A tryptophan, with a tyrosine close by, stands out from the strands of the target, a LytTR family transcriptional regulator from Bacteroidota. A 65-residue minibinder lays its second and third helices across these strands and the neighbouring loops.

Target sequence: MLIPASTSSASDASDSVLQLYFRGSRQHVFQASDLVCLQGDGNYTWLHWRNRPSIIMPKTLKQLAGMLPADGFVRVHRNSIVNCEYIERVERLKTGLGAIHLLNGTVVPVSRRRWEVISELLCNA

Starting binder sequence: SLVEEYVEKMKEIVALKGELSPDELILKMEEAFKEGKRKIKEAGLPEENFNMIVQYYSYFLNLIL

Predicted starting complex, target first:
């Protein structure tokens, strides 16, 4: 009888949870797979969910990025991280900027510098 | 003040807990936050006032989650 594989305990993005702390003392748990994108705005970040209203965290995009699953999220702009599972299509604008259309209807800009990395990831997948 | 006005609006929204779903309350809170941010920006008030609105948003959100 083969021993059950114990090779990896790494969780994937679909099973990951986010434990968020709001002002007060209460910690709340969210599913990372429900997080469509994050958009930073100064010292706070909008969290945009699949089927729930957006909320604000008083944390920078960098701070929140460190709490995300290792795979499945990509930084597309200095102020934006998207969940790859929610990308509907990617568009190159005449201005030379990119845009990512998410399944929830959100359109997220892609910086010129990041366009090549992101188009390569999506085209070579 | 504009911050006090925002806080009073948030209190009104939280008072609807039990009558409205948490998601309906969150939508009202988002609307109030955007309006408070707009008013602070239009008045030319310092960033400190905006940071207070963000902290109050987080506090009141915790009460309905």
């Amino acid at each position: 009888m083969l021993i059950p594989a114990s090779t990896s305990s790494a969780s994937d993005a679909s099973d990951s949870v986010l434990q968020l702390y709001f002002r007060g003392s209460r910690q709340h748990v969210f599913q990372a797979s429900d997080l469509v994108c994050l958009q930073g705005d100064g010292n706070y970040t909008w969290l945009h969910w699949r089927n729930r209203p957006s909320i604000i965290m008083p944390k920078t995009l960098k701070q929140l990025a460190g709490m995300l699953p290792a795979d499945g999220f990509v930084r597309v702009h200095r102020n934006s991280i998207v969940n790859c599972e929610y990308i509907e299509r990617v568009e190159r604008l005449k201005t030379g900027l990119g845009a990512i259309h998410l399944l929830n209807g959100t359109v997220v800009p892609v910086s010129r510098r990041r366009w090549e990395v992101i188009s390569e990831l999506l085209c070579n997948a | 003040s504009l911050v006090e006005e925002y806080v009073e609006k948030m209190k009104e929204i939280v008072a609807l807990k039990g009558e409205l779903s948490p998601d309906e309350l969150i939508l009202k809170m988002e609307e109030a936050f955007k309006e408070g941010k707009r008013k602070i920006k239009e008045a030319g008030l310092p960033e400190e006032n905006f940071n207070m609105i963000v902290q109050y948003y987080s506090y009141f959100l915790n009460l309905i989650l």

Every structure and binding change described here is computed, and none is measured. Each variant is built from, and compared with, the best design so far, called the incumbent. All replacements are in the binder.

## p.Phe33Tyr and p.Gln55Glu

Binder Phe33, in helix 2, rests against the target's Tyr44, Trp46 and Ile56, while Gln55, in helix 3, touches and hydrogen-bonds to target Arg23. Could p.Phe33Tyr with p.Gln55Glu boost binding?

No, the pair is predicted to reduce it, and the incumbent stays. No reliable pose emerges. A hydroxyl may be unwelcome in the nonpolar patch, or glutamate may suit its surroundings poorly, but the two effects cannot be separated.

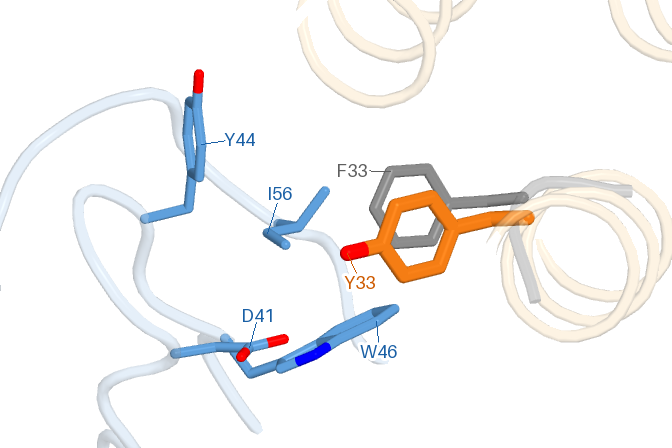
The p.Phe33Tyr replacement, with the old side chain in gray, the new one in orange, and target Asp41, Tyr44, Trp46 and Ile56 in blue. Dashes in these pictures mark polar contacts in a single prediction; only those that persist from model to model count as bonds in the text.

## p.Tyr57His

In helix 3, binder Tyr57 lies against target Ile56 and hydrogen-bonds to its backbone. Is the p.Tyr57His variant a weaker or stronger partner for the target?

Much weaker, it appears from the prediction, and its placement is uncertain. Histidine is shorter and more polar, so it probably cannot both reach that backbone and cover the isoleucine.

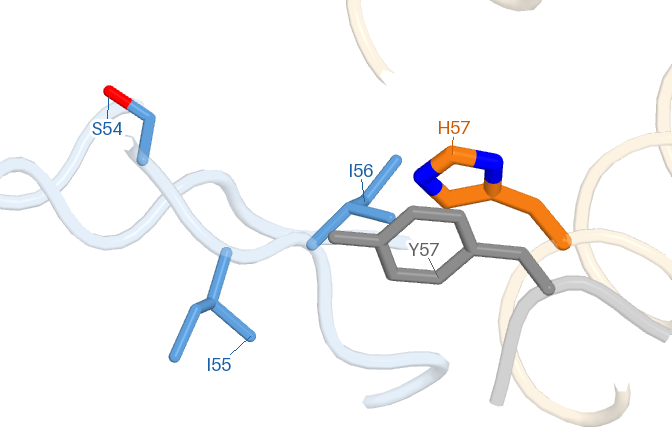
The p.Tyr57His replacement beside target Ser54, Ile55 and Ile56.

## p.Leu27Glu and p.Leu65Gln

Binder Leu27, in helix 2, touches target Pro53, and Leu65, at the binder's tail, meets target Phe22 and His28. If a variant with p.Leu27Glu and p.Leu65Gln were made, would it lose grip on the target?

Yes, its modelled grip would loosen greatly, leaving no dependable pose. Both replacements put polar groups where leucine supplied nonpolar contact, and either could be responsible.

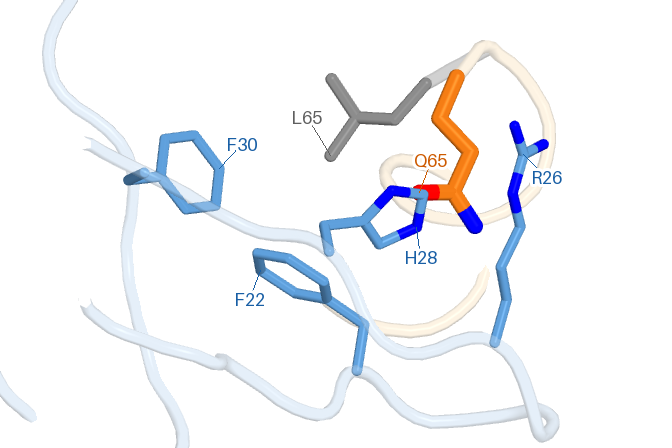
The p.Leu65Gln replacement, with the variant laid onto the earlier design's pose, near target Phe22, Arg26, His28 and Phe30.

## p.Pro22Val

Binder Pro22, in helix 2, has no consistent contact with the target. Does the p.Pro22Val variant show enhanced affinity over the incumbent?

Yes, predicted affinity is enhanced, and this variant becomes the incumbent. Val22 only grazes target Arg52, but binder Ile26 now reaches target Ile55, and binder Asn62 meets target Phe22. The benefit may be indirect, with the loss of a rigid proline letting the helices settle differently.

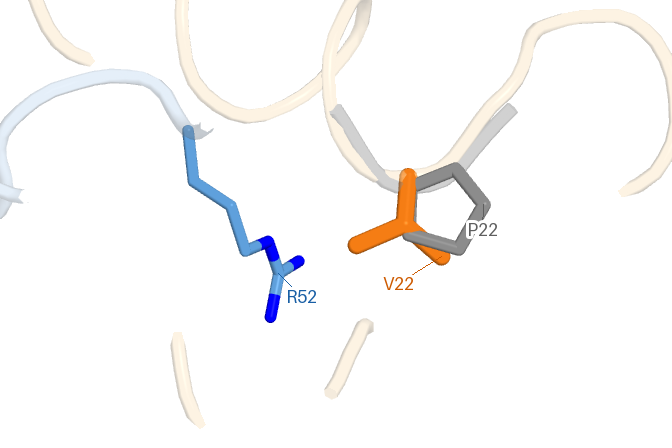
The p.Pro22Val replacement near target Arg52.

## p.Asn62Asp

Binder Asn62, in helix 3, touches target Phe22 and Arg26 and hydrogen-bonds to target His28. If p.Asn62Asp were the only difference from the incumbent, would binding remain the same?

No, it is predicted to increase, so Asp62 is carried forward with Val22. The aspartate keeps the His28 bond and makes a backbone hydrogen bond with Arg26, while binder Ser58 gains contact with target Arg23. A negative charge plausibly suits this arginine-bearing loop.

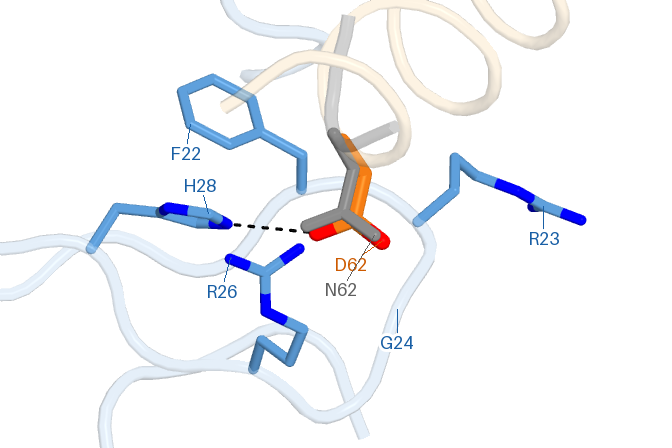
The p.Asn62Asp replacement among target Phe22, Arg23, Gly24, Arg26 and His28.

## p.Asp23Gly

In helix 2, binder Asp23 forms a salt bridge with target Arg52 and leans on target Pro53. Does p.Asp23Gly sacrifice binding strength?

Yes, a great deal of predicted strength is sacrificed, and the binder cannot be placed reliably. Glycine has no side chain to pair with the arginine, and its flexibility may also loosen the helix.

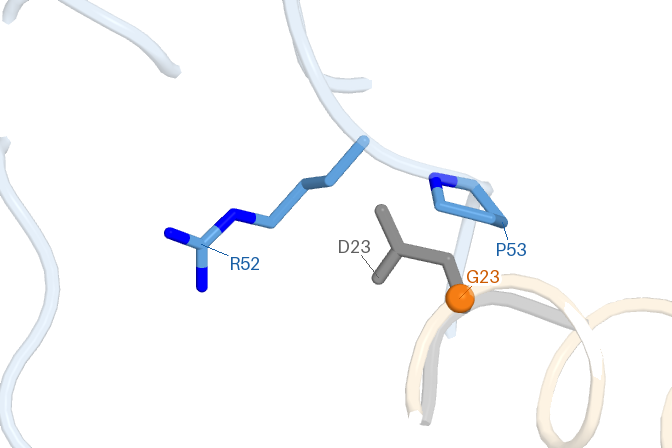
The p.Asp23Gly replacement beside target Arg52 and Pro53.

## p.Lys37Arg

Binder Lys37, in helix 2, makes a salt bridge with target Asp41 and a hydrogen bond to target Tyr44. Could p.Lys37Arg boost binding?

No, computed binding stays about level, and the incumbent keeps its lysine. Arginine makes the same interactions, which suggests that either long, positive side chain serves here.

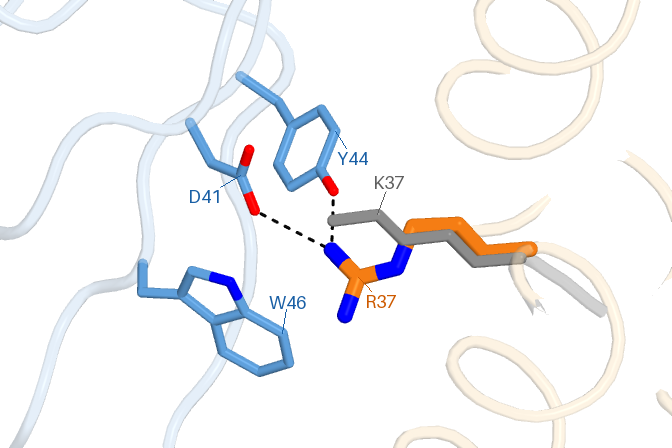
The p.Lys37Arg replacement with target Asp41, Tyr44 and Trp46.

## p.Glu30His and p.Lys37Arg

Binder Glu30, in helix 2, rests on target Trp46, while Lys37 engages target Asp41 and Tyr44. Is the variant with p.Glu30His and p.Lys37Arg a weaker or stronger partner?

Weaker, the prediction suggests. Arg37 preserves the lysine's interactions. His30 touches target Trp46, Pro53 and Ser54 and hydrogen-bonds to the Ser54 backbone, but binder Lys34 loses contact with Trp46. Since p.Lys37Arg alone changes little, histidine is the likelier cause, perhaps because its ring disturbs the fit around the tryptophan.

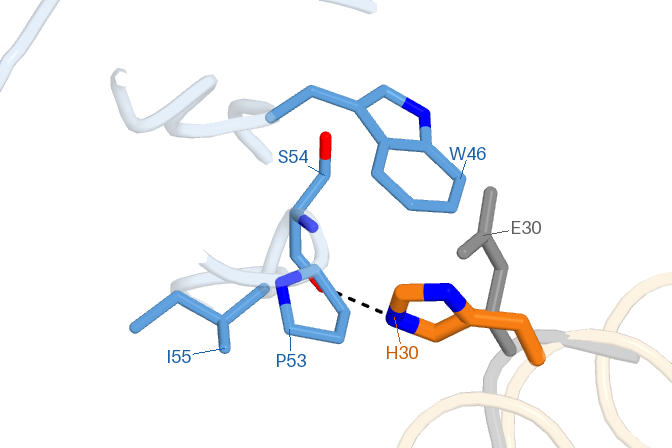
The p.Glu30His replacement near target Trp46, Pro53, Ser54 and Ile55.

## p.Asp23Ala and p.Leu27Tyr

Binder Asp23 and Leu27 both touch target Pro53 from helix 2, and the aspartate pairs with target Arg52. Would a variant with p.Asp23Ala and p.Leu27Tyr lose grip on the target?

Yes, its grip is expected to loosen sharply, and no trustworthy pose results. Alanine cannot form the salt bridge, and tyrosine may crowd the proline, though the share of each is unknown.

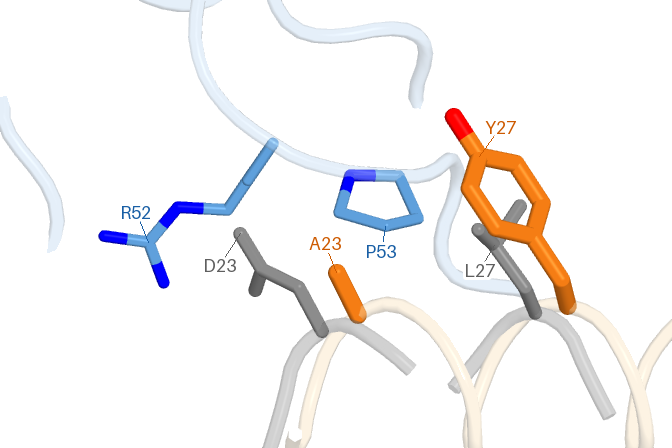
The p.Asp23Ala and p.Leu27Tyr replacements beside target Arg52 and Pro53.

## p.Leu65Asn

The incumbent's terminal Leu65 lies against target Phe22 and His28 and makes a backbone hydrogen bond with target Arg26. Does the p.Leu65Asn variant show enhanced affinity?

No, predicted affinity is greatly diminished, and the bound arrangement is uncertain. A small polar amide is probably a poor substitute for leucine against these aromatic rings.

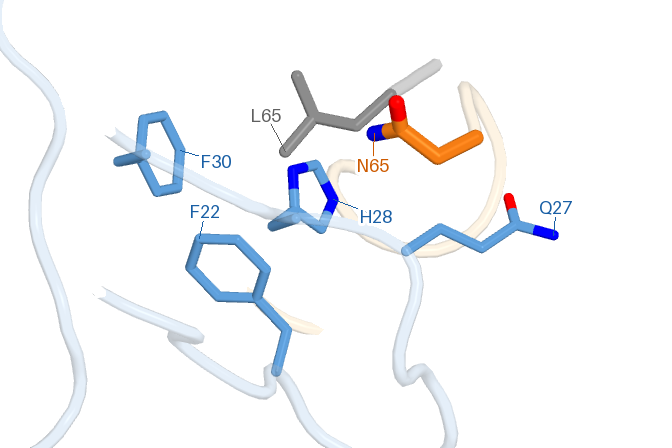
The p.Leu65Asn replacement with target Phe22, Gln27, His28 and Phe30.

## p.Ser58Trp and p.Leu61Lys

In helix 3, binder Ser58 touches target Arg23 and Pro58 and hydrogen-bonds to the Arg23 backbone. Binder Leu61 sits against target Phe22 and Ile55. If p.Ser58Trp and p.Leu61Lys were the only differences from the incumbent, would binding remain the same?

No, computed binding would fall steeply, with no credible pose. Tryptophan may be too bulky for the serine's space, and lysine brings charge to a nonpolar patch. Either or both could explain the loss.

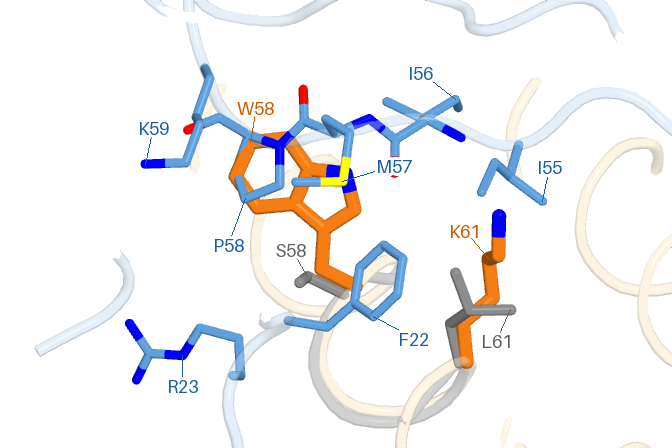
The p.Ser58Trp and p.Leu61Lys variant laid onto the earlier design's pose, near target Phe22, Arg23, Ile55 and Pro58.

## p.Leu65Gln

At the binder's tail, Leu65 covers target Phe22 and His28 and has a backbone hydrogen bond with target Arg26. Does p.Leu65Gln on its own sacrifice binding strength?

Yes, predicted strength drops heavily, and the pose is unresolved. Glutamine is longer than asparagine yet also fares badly, pointing to a need for nonpolar character. This replacement may suffice to explain the earlier loss alongside p.Leu27Glu, whose own effect remains unknown.

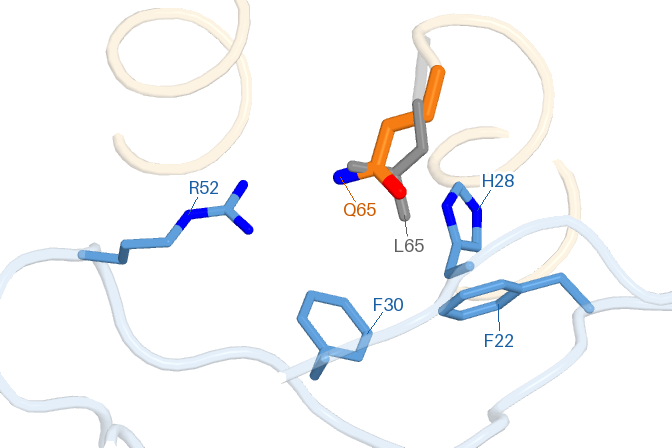
The p.Leu65Gln replacement near target Phe22, His28, Phe30 and Arg52.

## p.Asp23Glu

Binder Asp23 bridges from helix 2 to target Arg52 and touches target Pro53. Could p.Asp23Glu, a longer side chain with the same charge, boost binding?

No, it is predicted to reduce binding. Glu23 still touches Pro53 but loses the salt bridge, and binder Ser58 no longer packs against target Arg23. Together with the glycine and alanine variants, this suggests that both charge and reach matter here.

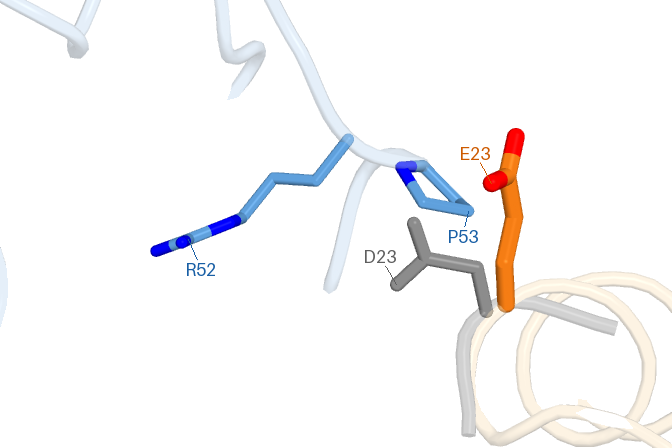
The p.Asp23Glu replacement beside target Arg52 and Pro53.

## p.Glu30Asn and p.Phe50Ile

Binder Glu30 lies on target Trp46. Binder Phe50, in helix 3, touches target Tyr44 in the starting design but has no stable contact in the incumbent. Is the variant with p.Glu30Asn and p.Phe50Ile a weaker or stronger partner?

Stronger, by prediction, and both replacements join the incumbent. Asn30 stays against Trp46 and hydrogen-bonds to the backbone of target Ser54, while Ile50 just brushes Tyr44. His30 also bonds to that backbone, so the bond alone does not ensure a gain. The smaller asparagine may make it with less disturbance, but neither replacement can be credited separately.

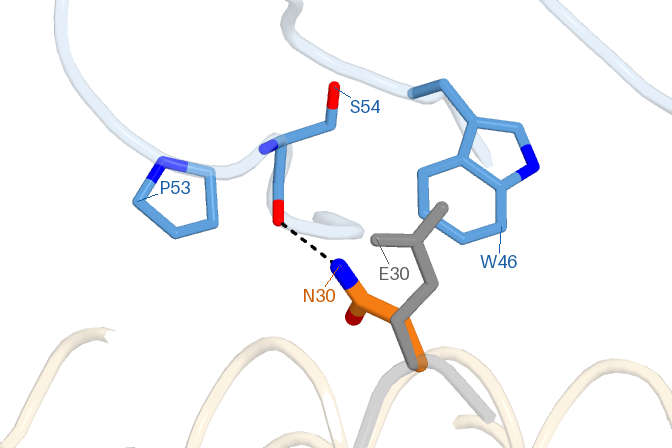
The p.Glu30Asn replacement with target Trp46, Pro53 and Ser54.

## p.Ser58Ala

Binder Ser58, in helix 3, meets target Arg23 and Pro58 and hydrogen-bonds to the arginine's backbone. If the p.Ser58Ala variant were made, would it lose grip?

No, its modelled grip stays about the same, and serine is retained. Ala58 gives up the hydrogen bond but nestles against target Phe22 and Pro58, while binder Leu65 picks up a backbone hydrogen bond with target Arg26 that the current incumbent lacks. These changes may offset one another.

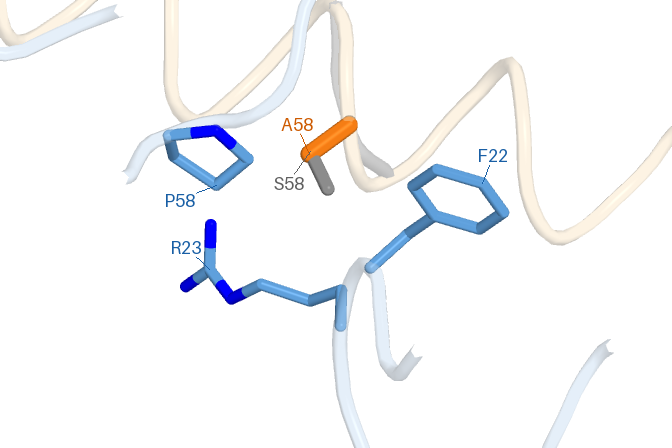
The p.Ser58Ala replacement among target Phe22, Arg23 and Pro58.

## p.Val54Asp

Binder Val54, in helix 3, sits against target Tyr44 and Pro58. Does the p.Val54Asp variant show enhanced affinity over the incumbent?

No, computed affinity is severely diminished. Asp54 touches Tyr44 but not Pro58. Binder Lys37 gains packing against Tyr44 and loses its salt bridge with target Asp41, and binder Tyr57 loses its hydrogen bond to target Ile56. Charge in this nonpolar spot seems to unsettle the contacts of both helices.

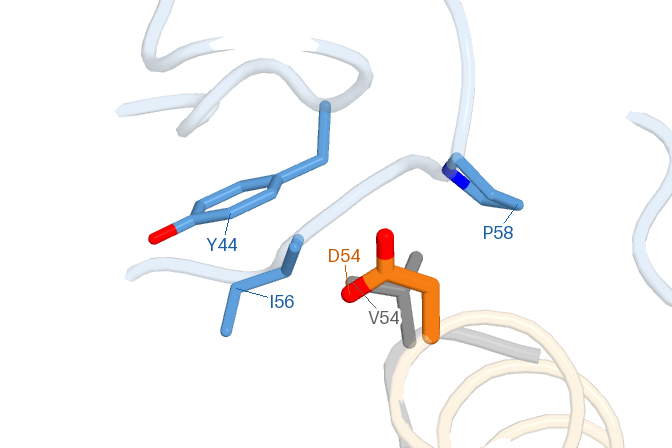
The p.Val54Asp replacement near target Tyr44, Ile56 and Pro58.

## What the predictions favor

The best design overall carries p.Pro22Val, p.Glu30Asn, p.Phe50Ile and p.Asn62Asp, and is predicted to bind far better than the start.

Final binder sequence: SLVEEYVEKMKEIVALKGELSVDELILKMNEAFKEGKRKIKEAGLPEENINMIVQYYSYFLDLIL

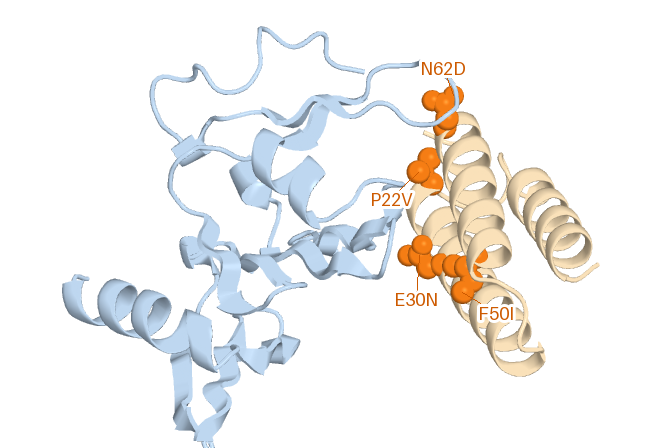
The whole final complex, with the target in pale blue, the binder in pale orange and the side chains that differ from the start as orange spheres.

The predictions favor nonpolar cover for the target's rings and isoleucines. Binder Val54 against target Tyr44 and Pro58, Leu65 against target Phe22 and His28, and Tyr57 reaching the backbone of target Ile56 have the clearest support. Binder Leu27, Phe33 and Leu61 also line the interface, though they are replaced only in pairs with other positions.

Around this core, the favored charges complement the target: a short acid at binder position 23 for target Arg52, aspartate at 62 near target Arg26 and His28, and lysine or arginine at 37 for target Asp41. Elsewhere in the binder, valine is preferred to proline at 22, Asn30 and Ile50 are favored together, and a small serine or alanine suits 58. The predictions argue against charge at 54, polar amides at 65, histidine at 57 and probably at 30, and removing or lengthening the acid at 23.